# A minibinder against an SRPBCC family protein

## The starting design

The starting design is a helical minibinder of 76 residues that rests its second and third helices against an SRPBCC family protein from Chloroflexota. All structures and binding outcomes here are computed, and none has been measured.

Target sequence, possibly a single domain: MIKVESSVTIKAPVDTVFAFIDDPDNSPKWQSGVDSLEHDGSMQIGSQYTEVRKFMGREMRTTLEITHYEANKLWGAKTLSGPVPYQVMVTFEAVEGGTKMTTTVEAEPGGFFKLAEGAVRKQLESGLKEDNQTLKNMLEAQ

Starting binder: SVSAELRELLREFKEEFREEIDDYPDPDFERFLEAVFEEILEEAEDREDLLERLEVAFSFFGVDFEEVAERVLRRQ

Here is the predicted structure of the unmutated complex.
């Protein structure tokens, strides 16, 4: 079991941050590991989408289902298919100076990913931090 | 020692692995690979266990483990 958590404070209103994250077309713009995201435009509880990611040189296709959706507060999804079962939860909190966004990923690796669980955890932690910094830079430059 | 023997064996497999995947473009890739191989070495109980773990890793990256193992183990 891998559990990773990362937070970032962004100098922008909560509704601005949430709206950017909620738009699936934005995912590749700030998440360096996401090449594309296939969706039908519906983003509500029960909606499904497919991420096409590169992880350490390997293309990985993961289909997810939205499990939690509270505008400007909470966004969550779980895998339906893909190489690694996981769930992600993102919370948004208005704080002094902007928005605190917290991402939690819980994964149940098997095969190669279980073999290298420590290395995978460290890479996920680094990736989340880097993506959060990219998001912060993008939204604060607006 | 056994640990030193396993580390040397791993070093040879790492060299062969790198020859097979040298064109991977991700700058984080090398750091990840080193972490993976160090974890394999730390977790391996003996030579046979090390080889089994290496086979899983090679297979994930599409590298023919049997072919590499034939070359590396022949040098032993």
């Amino acid at each position: 079991m891998i559990k990773v958590e990362s937070s970032v404070t962004i100098k922008a209103p909560v509704d601005t941050v949430f709206a950017f994250i909620d738009d699936p077309d934005n995912s590749p713009k700030w998440q360096s590991g996401v090449d594309s995201l296939e969706h039908d435009g519906s983003m509500q509880i029960g909606s499904q989408y497919t991420e096409v990611r590169k992880f350490m040189g390997r293309e990985m296709r993961t289909t997810l289902e939205i499990t939690h959706y509270e505008a400007n507060k909470l966004w969550g999804a779980k895998t339906l298919s893909g190489p690694v079962p996981y769930q992600v939860m993102v919370t948004f909190e208005a704080v002094e100076g902007g928005t605190k966004m917290t991402t939690t990923v819980e994964a149940e690796p098997g095969g190669f990913f279980k073999l290298a669980e420590g290395a995978v955890r460290k890479q996920l932690e680094s990736g989340l931090k880097e993506d959060n910094q990219t998001l912060k830079n993008m939204l604060e430059a607006q | 020692s056994v640990s030193a023997e396993l580390r040397e064996l791993l070093r040879e497999f790492k060299e062969e692995f790198r020859e097979e995947i040298d064109d991977y473009p991700d700058p984080d890739f090398e750091r990840f690979l080193e972490a993976v191989f160090e974890e394999i070495l730390e977790e391996a109980e003996d030579r046979e266990d090390l080889l089994e773990r290496l086979e899983v890793a090679f297979s994930f990256f599409g590298v023919d483990f049997e072919e590499v193992a034939e070359r590396v183990l022949r040098r032993q």

The binder's Phe32, Val36, Ile40, Arg53, Val56, Ala57, Phe60 and Phe61 gather around a largely nonpolar helical stretch of the target, from Phe112 to Val120. Binder Glu39 hydrogen-bonds to the backbone there. Binder Tyr24, Phe29, Phe32, Phe60 and Phe61 reach a neighboring strand and loop, from target Phe55 to Arg58. Each variant is built on, and compared with, the best design so far, called the incumbent.

## Helix 2 near target Ala119

A35D replaces a helix 2 alanine that only grazes target Ala119. Swap it in and the design ends up a stronger predicted binder, becoming the incumbent. Asp35 lies against target Ala119 and Lys122 and forms a salt bridge with the lysine, which likely explains the gain.

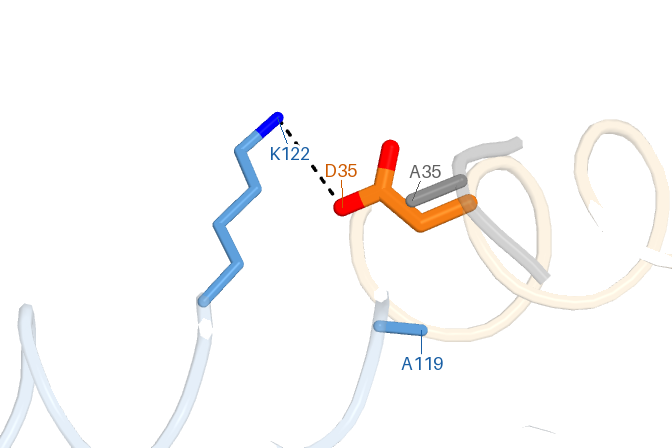
A35D beside target Ala119 and Lys122, with the old side chain gray, the new one orange and target residues blue, as in all close-ups. Only one of the repeated predictions is pictured each time, with dashes for its possible hydrogen bonds; some don't hold up in repeat predictions, and the text doesn't count them.

In D28G/F32Y/E39D, binder Asp28 has no lasting contact, Phe32 sits among target Phe55, Phe112, Ala119 and Val120, and Glu39 bonds to the backbone of target Gly118 and Ala119. Once these replacements are introduced, the predicted interaction weakens sharply. No reliable pose emerges. A hydroxyl may suit the nonpolar pocket poorly, and aspartate may fall short of the backbone.

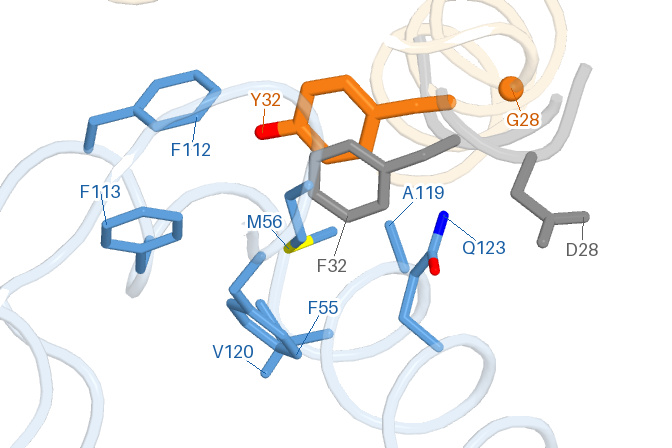
F32Y and D28G with target Phe55, Met56, Phe112, Phe113, Ala119, Val120 and Gln123.

V2L/F29M/D35A changes binder Val2, away from the interface, Phe29, against target Met56, and the salt-bridging Asp35. Relative to the incumbent, predicted binding deteriorates. Leu2 contacts nothing on the target, Met29 meets target Phe55 and Met56, and binder Leu33 gains Met56 while Val56 loses target Phe112. Ala35 cannot pair with target Lys122, the likeliest cause given the result of A35D alone.

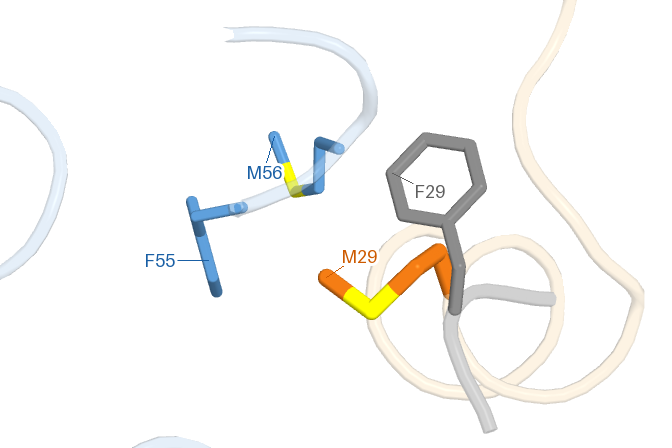
F29M with target Phe55 and Met56.

## Helix 3 and its neighbors around target Phe112 and Leu115

D35H/A57V/F60I alters binder Asp35, Ala57, which touches target Phe112, and Phe60, which lies against target Phe55, Phe112 and Phe113. Edited this way, the binder is predicted to bind far less strongly. Its placement becomes uncertain. Losing the acid and the ring could both matter, and valine and isoleucine are less at home in helices.

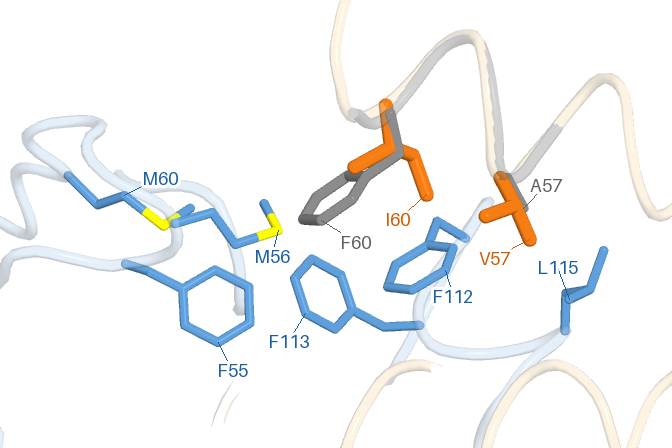
F60I and A57V, laid onto the earlier pose, with target Phe55, Met56, Met60, Phe112, Phe113 and Leu115.

R53Q replaces a binder arginine that rests on target Leu115. One would expect this variant to bind much more weakly than the incumbent. It has no dependable pose. Arginine's long aliphatic stem may cover the leucine better than glutamine can, though that contact hardly explains so large a drop.

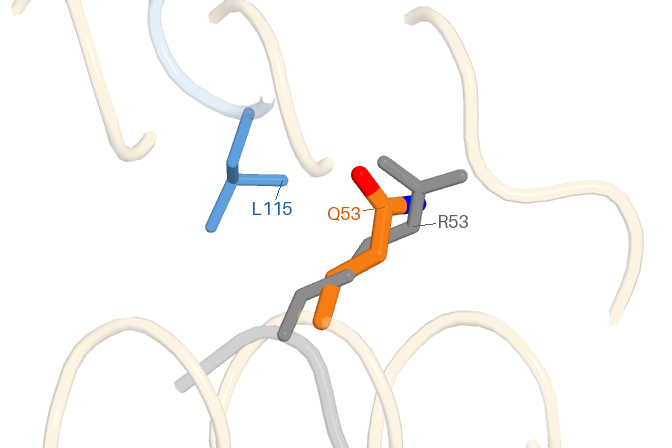
R53Q with target Leu115.

D35W/F60L/F61I changes binder Asp35, partner of target Lys122, along with Phe60 and Phe61, both on target Phe112. The variant probably binds far worse, according to the prediction. No convincing complex forms. Aliphatic side chains may be poor substitutes for rings among the target's phenylalanines, but the acid goes too.

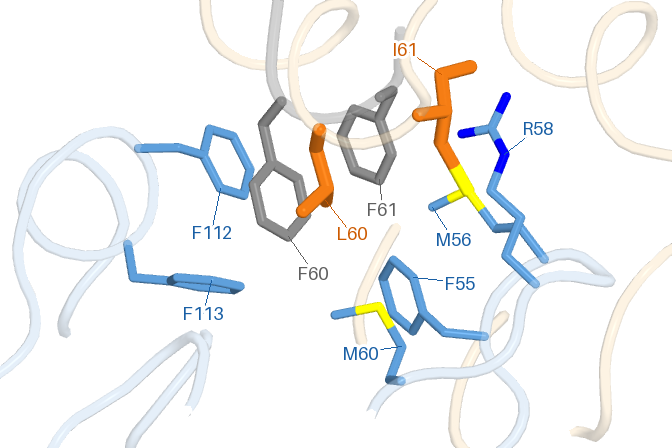
F60L and F61I with target Phe55, Met56, Arg58, Met60, Phe112 and Phe113.

F29M/E39K/F60R replaces binder Phe29 on target Met56, the backbone-bonding Glu39, and Phe60 in the aromatic cluster. With these swapped in, the design ends up a much weaker predicted binder. Its pose is unresolved. Lysine cannot accept hydrogen bonds as glutamate does, and arginine brings charge to a nonpolar patch, so either could be responsible.

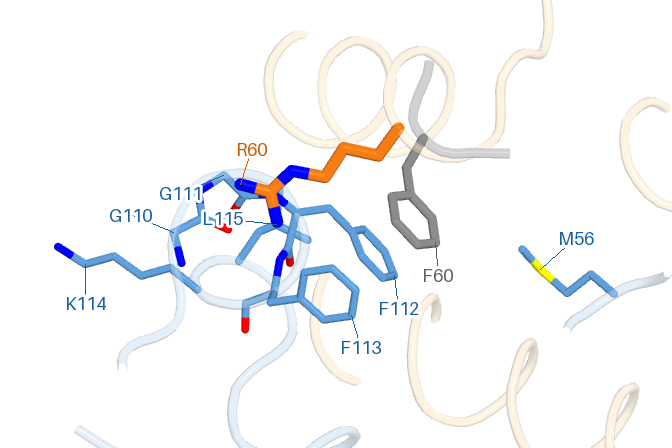
F60R, laid onto the earlier pose, with target Met56, Gly110, Gly111, Phe112, Phe113, Lys114 and Leu115.

G62W changes a glycine in the binder loop after helix 3, with no regular target contact. Once it is introduced, the modelled interaction weakens greatly. Trp62 does not engage the target either, so contacts offer no explanation. The loop may need a backbone shape that favors glycine.

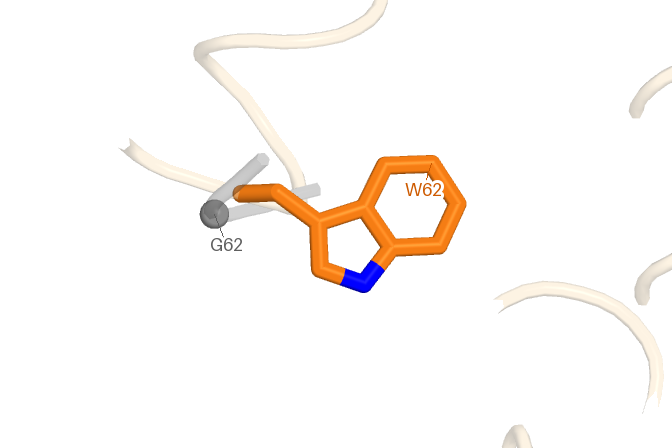
G62W, with the old binder laid onto the new pose and no target residue close enough to draw.

## Helix 2 along target Ala116, and the adjoining positions

V36W enlarges a binder valine nestled against target Phe112 and Ala116. Against the incumbent, computed binding deteriorates steeply. The variant finds no trustworthy pose, suggesting that tryptophan is too large for this space.

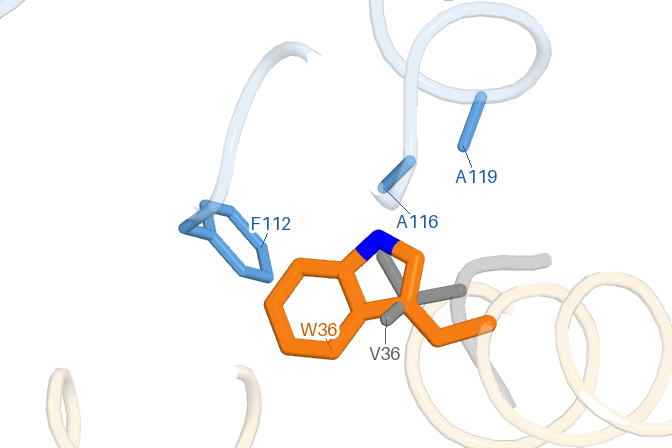
V36W, laid onto the earlier pose, with target Phe112, Ala116 and Ala119.

R31Q/E39L/R53H changes binder Arg31, here hydrogen-bonded to target Gln123, Glu39, bonded to the target backbone, and Arg53, on target Leu115. So edited, the binder is expected to bind much less strongly. It cannot be placed with confidence. Leucine's side chain offers no hydrogen bonds, although replacing Arg53 is already costly by itself in R53Q.

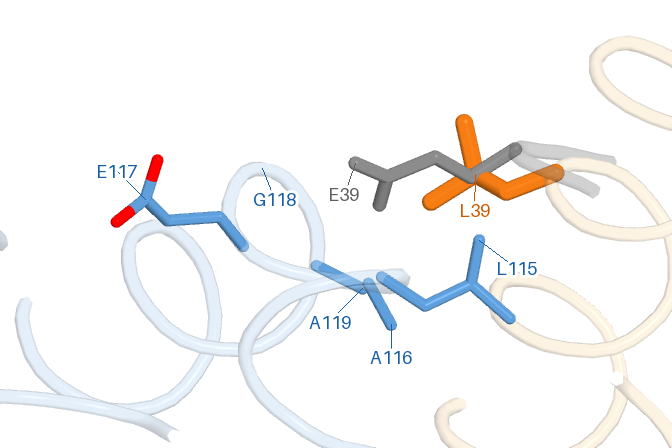
E39L with target Leu115, Ala116, Glu117, Gly118 and Ala119.

F29L/E39L/F61Y replaces binder Phe29 on target Met56, Glu39 beside target Ala116 and Gly118, and Phe61 on target Phe112. One would expect far looser binding than the incumbent's. The pose is again uncertain. E39L, shared with the previous variant, is a reasonable suspect but is not tested alone.

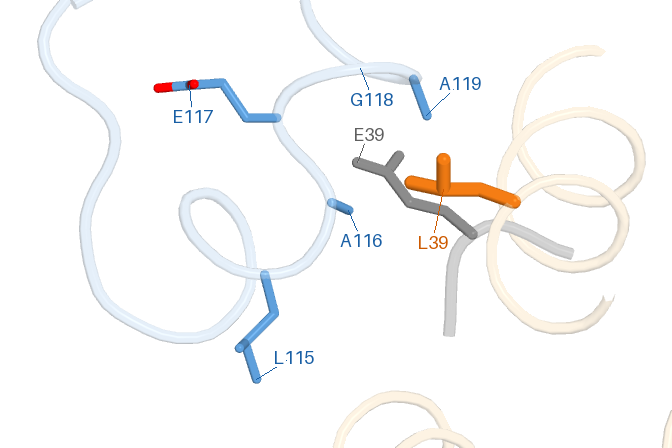
E39L with the target stretch from Leu115 to Ala119.

D26T/E43K/F61Y changes binder Asp26 and Glu43, neither in sustained contact with the target, and Phe61 on target Phe112. This variant is predicted to bind better and becomes the incumbent. Thr26 stays clear of the target, and Lys43 just brushes target Lys114 and Leu115. Tyr61 keeps Phe112, adds target Gly57 and hydrogen-bonds to the backbone of target Met56. Binder Phe29 also gains Gly57, while Phe32 loses target Phe55.

The new hydrogen bond is a plausible contributor, though the replacements cannot be separated. F61Y also appears in the previous variant, so any benefit depends on its company.

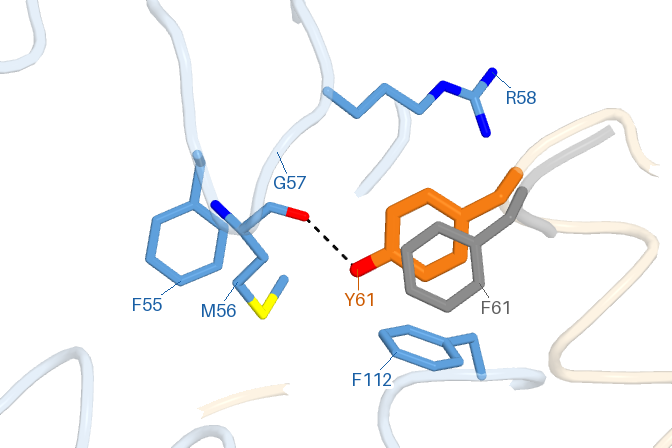
F61Y with target Phe55, Met56, Gly57, Arg58 and Phe112.

E39Y replaces the binder glutamate that now bonds to the backbone of target Glu117, Gly118 and Ala119. Swapping it in leaves a far weaker predicted binder, without a credible pose. A carboxylate suits the exposed backbone NH groups at the start of a helical turn, and a bulky, neutral tyrosine probably cannot fill that role.

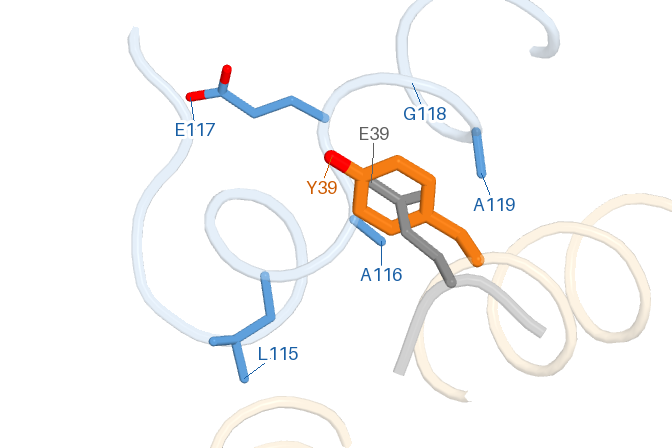
E39Y with target Leu115, Ala116, Glu117, Gly118 and Ala119.

## Both helices, from target Met56 to Gln123

F32T/E39V/R53M changes binder Phe32, set among target Met56, Phe112, Ala119, Val120 and Gln123, plus the backbone-bonding Glu39 and Arg53 on target Leu115. With these introduced, the computed interaction weakens markedly. No firm pose remains. Threonine likely underfills the pocket, and valine cannot reproduce glutamate's bonds.

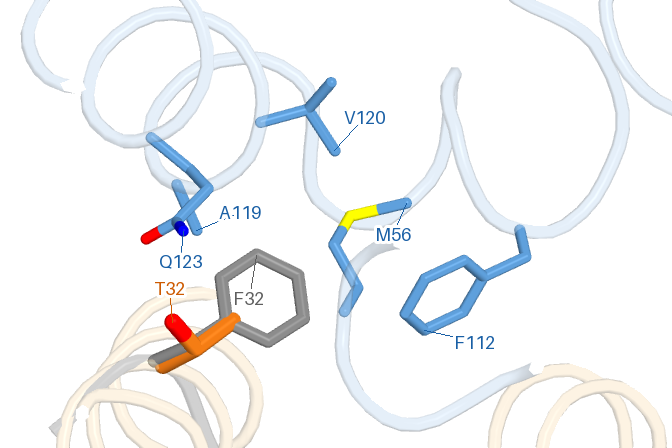
F32T, laid onto the earlier pose, with target Met56, Phe112, Ala119, Val120 and Gln123.

F32Y/R53L/A57Y alters binder Phe32 and Ala57, both touching target Phe112, and Arg53 on target Leu115. Compared with the incumbent, predicted binding falls a long way. The complex is poorly defined. The tyrosines may crowd Phe112 or bury unpaired hydroxyls, and the loss of Arg53 may contribute.

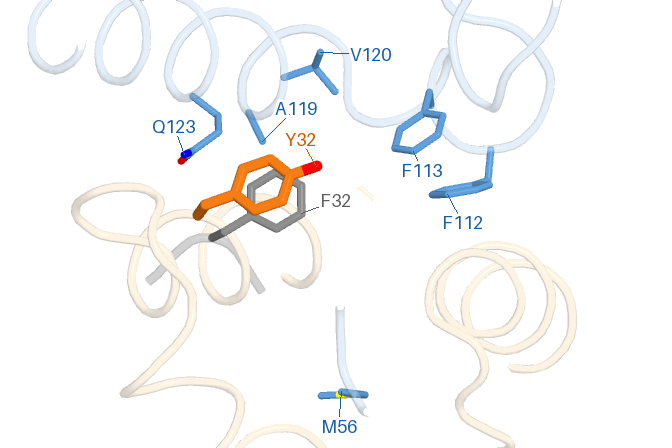
F32Y with target Met56, Phe112, Phe113, Ala119, Val120 and Gln123.

D35L/E39Q/A57I replaces binder Asp35, paired with target Lys122, Glu39 on the target backbone, and Ala57 on target Phe112. If edited this way, the binder is predicted to hold the target far less strongly. Leu35 still touches target Ala119 and Lys122, but without a salt bridge. Gln39 bonds to the backbone of target Leu115, Gly118 and Ala119, and Ile57 meets target Phe112 and Leu115. Since the contacts largely survive, the missing negative charges may be what matters.

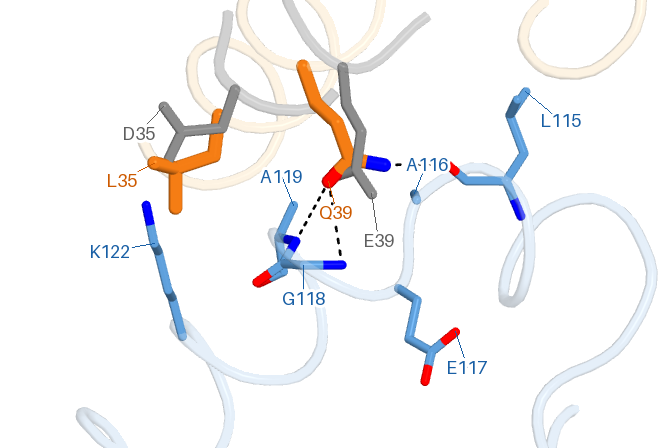
E39Q and D35L with target Leu115, Ala116, Glu117, Gly118, Ala119 and Lys122.

F29M/E55R/A57L changes binder Phe29 on target Met56 and Gly57, Glu55, with no persistent contact, and Ala57 on target Phe112. One would expect this variant to bind more tightly, and it becomes the incumbent. Met29 and Leu57 keep their predecessors' partners, and Arg55 stays off the target. Binder Phe32 regains target Phe55, while Tyr61 loses Phe112. Helix-friendly leucine may fit against Phe112 more fully, but the contacts do not single out a cause, and F29M also occurs in variants predicted to be weaker.

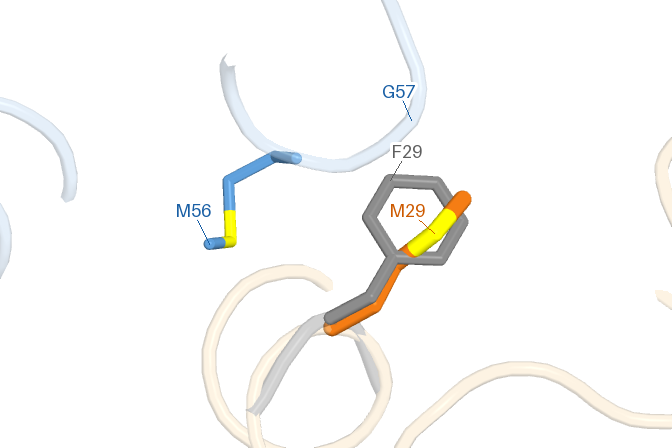
F29M with target Met56 and Gly57.

F32W/F60N/Y61K replaces binder Phe32 in its nonpolar pocket, Phe60 on target Arg58, Phe112 and Phe113, and Tyr61, bonded to the backbone of target Met56. The variant probably binds much worse, by prediction, and has no reliable pose. Tryptophan may overfill the pocket while the polar replacements strip aromatic packing from helix 3.

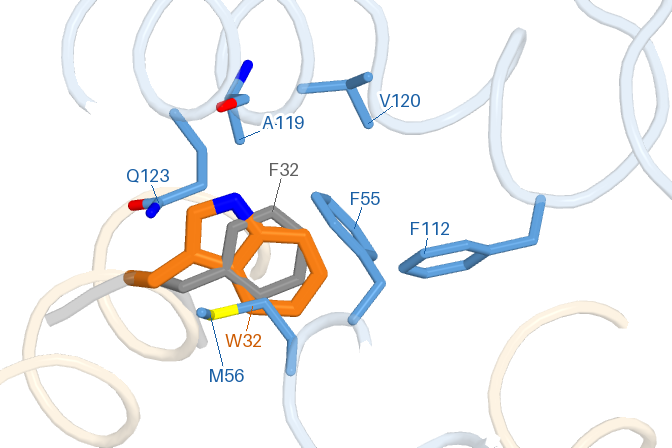
F32W, laid onto the earlier pose, with target Phe55, Met56, Phe112, Ala119, Val120 and Gln123.

## The final design

The best design carries D26T/F29M/A35D/E43K/E55R/A57L/F61Y. It is predicted to bind far better than the starting design, with a confidently modelled interface.

Final binder: SVSAELRELLREFKEEFREEIDDYPTPDMERFLEDVFEEILEKAEDREDLLERLRVLFSFYGVDFEEVAERVLRRQ

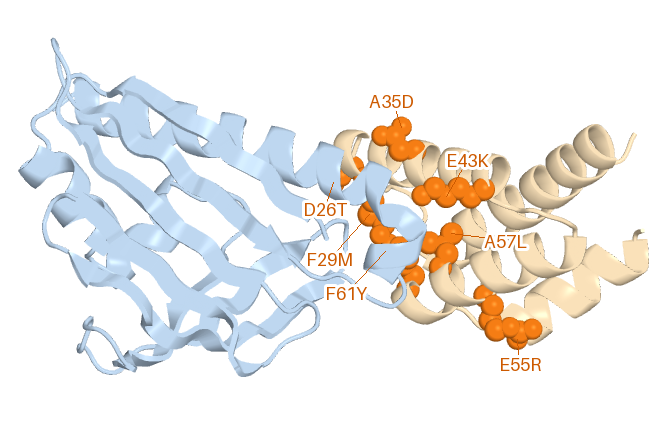
The final complex, with the target pale blue, the binder pale orange and side chains that differ from the start as orange spheres.

## What this target wants

The predictions favor a close-fitting nonpolar surface around target Phe112 and Leu115. On the binder, that means phenylalanine at 32 and 60, a compact valine at 36, and arginine at 53, with Ile40 and Val56 alongside. The case for the phenylalanines rests on combined replacements. Met29, Leu57 and a Tyr61 that bonds to the backbone of target Met56 also fit, though none is tested alone.

They also favor acids on binder helix 2: aspartate at 35 for target Lys122, and glutamate at 39 for the backbone of target Glu117 to Ala119. They disfavor removing those charges, replacing Arg53, changing the rings at 32 or 60, and putting tryptophan at 36 or in place of Gly62, even though that glycine lies outside the interface.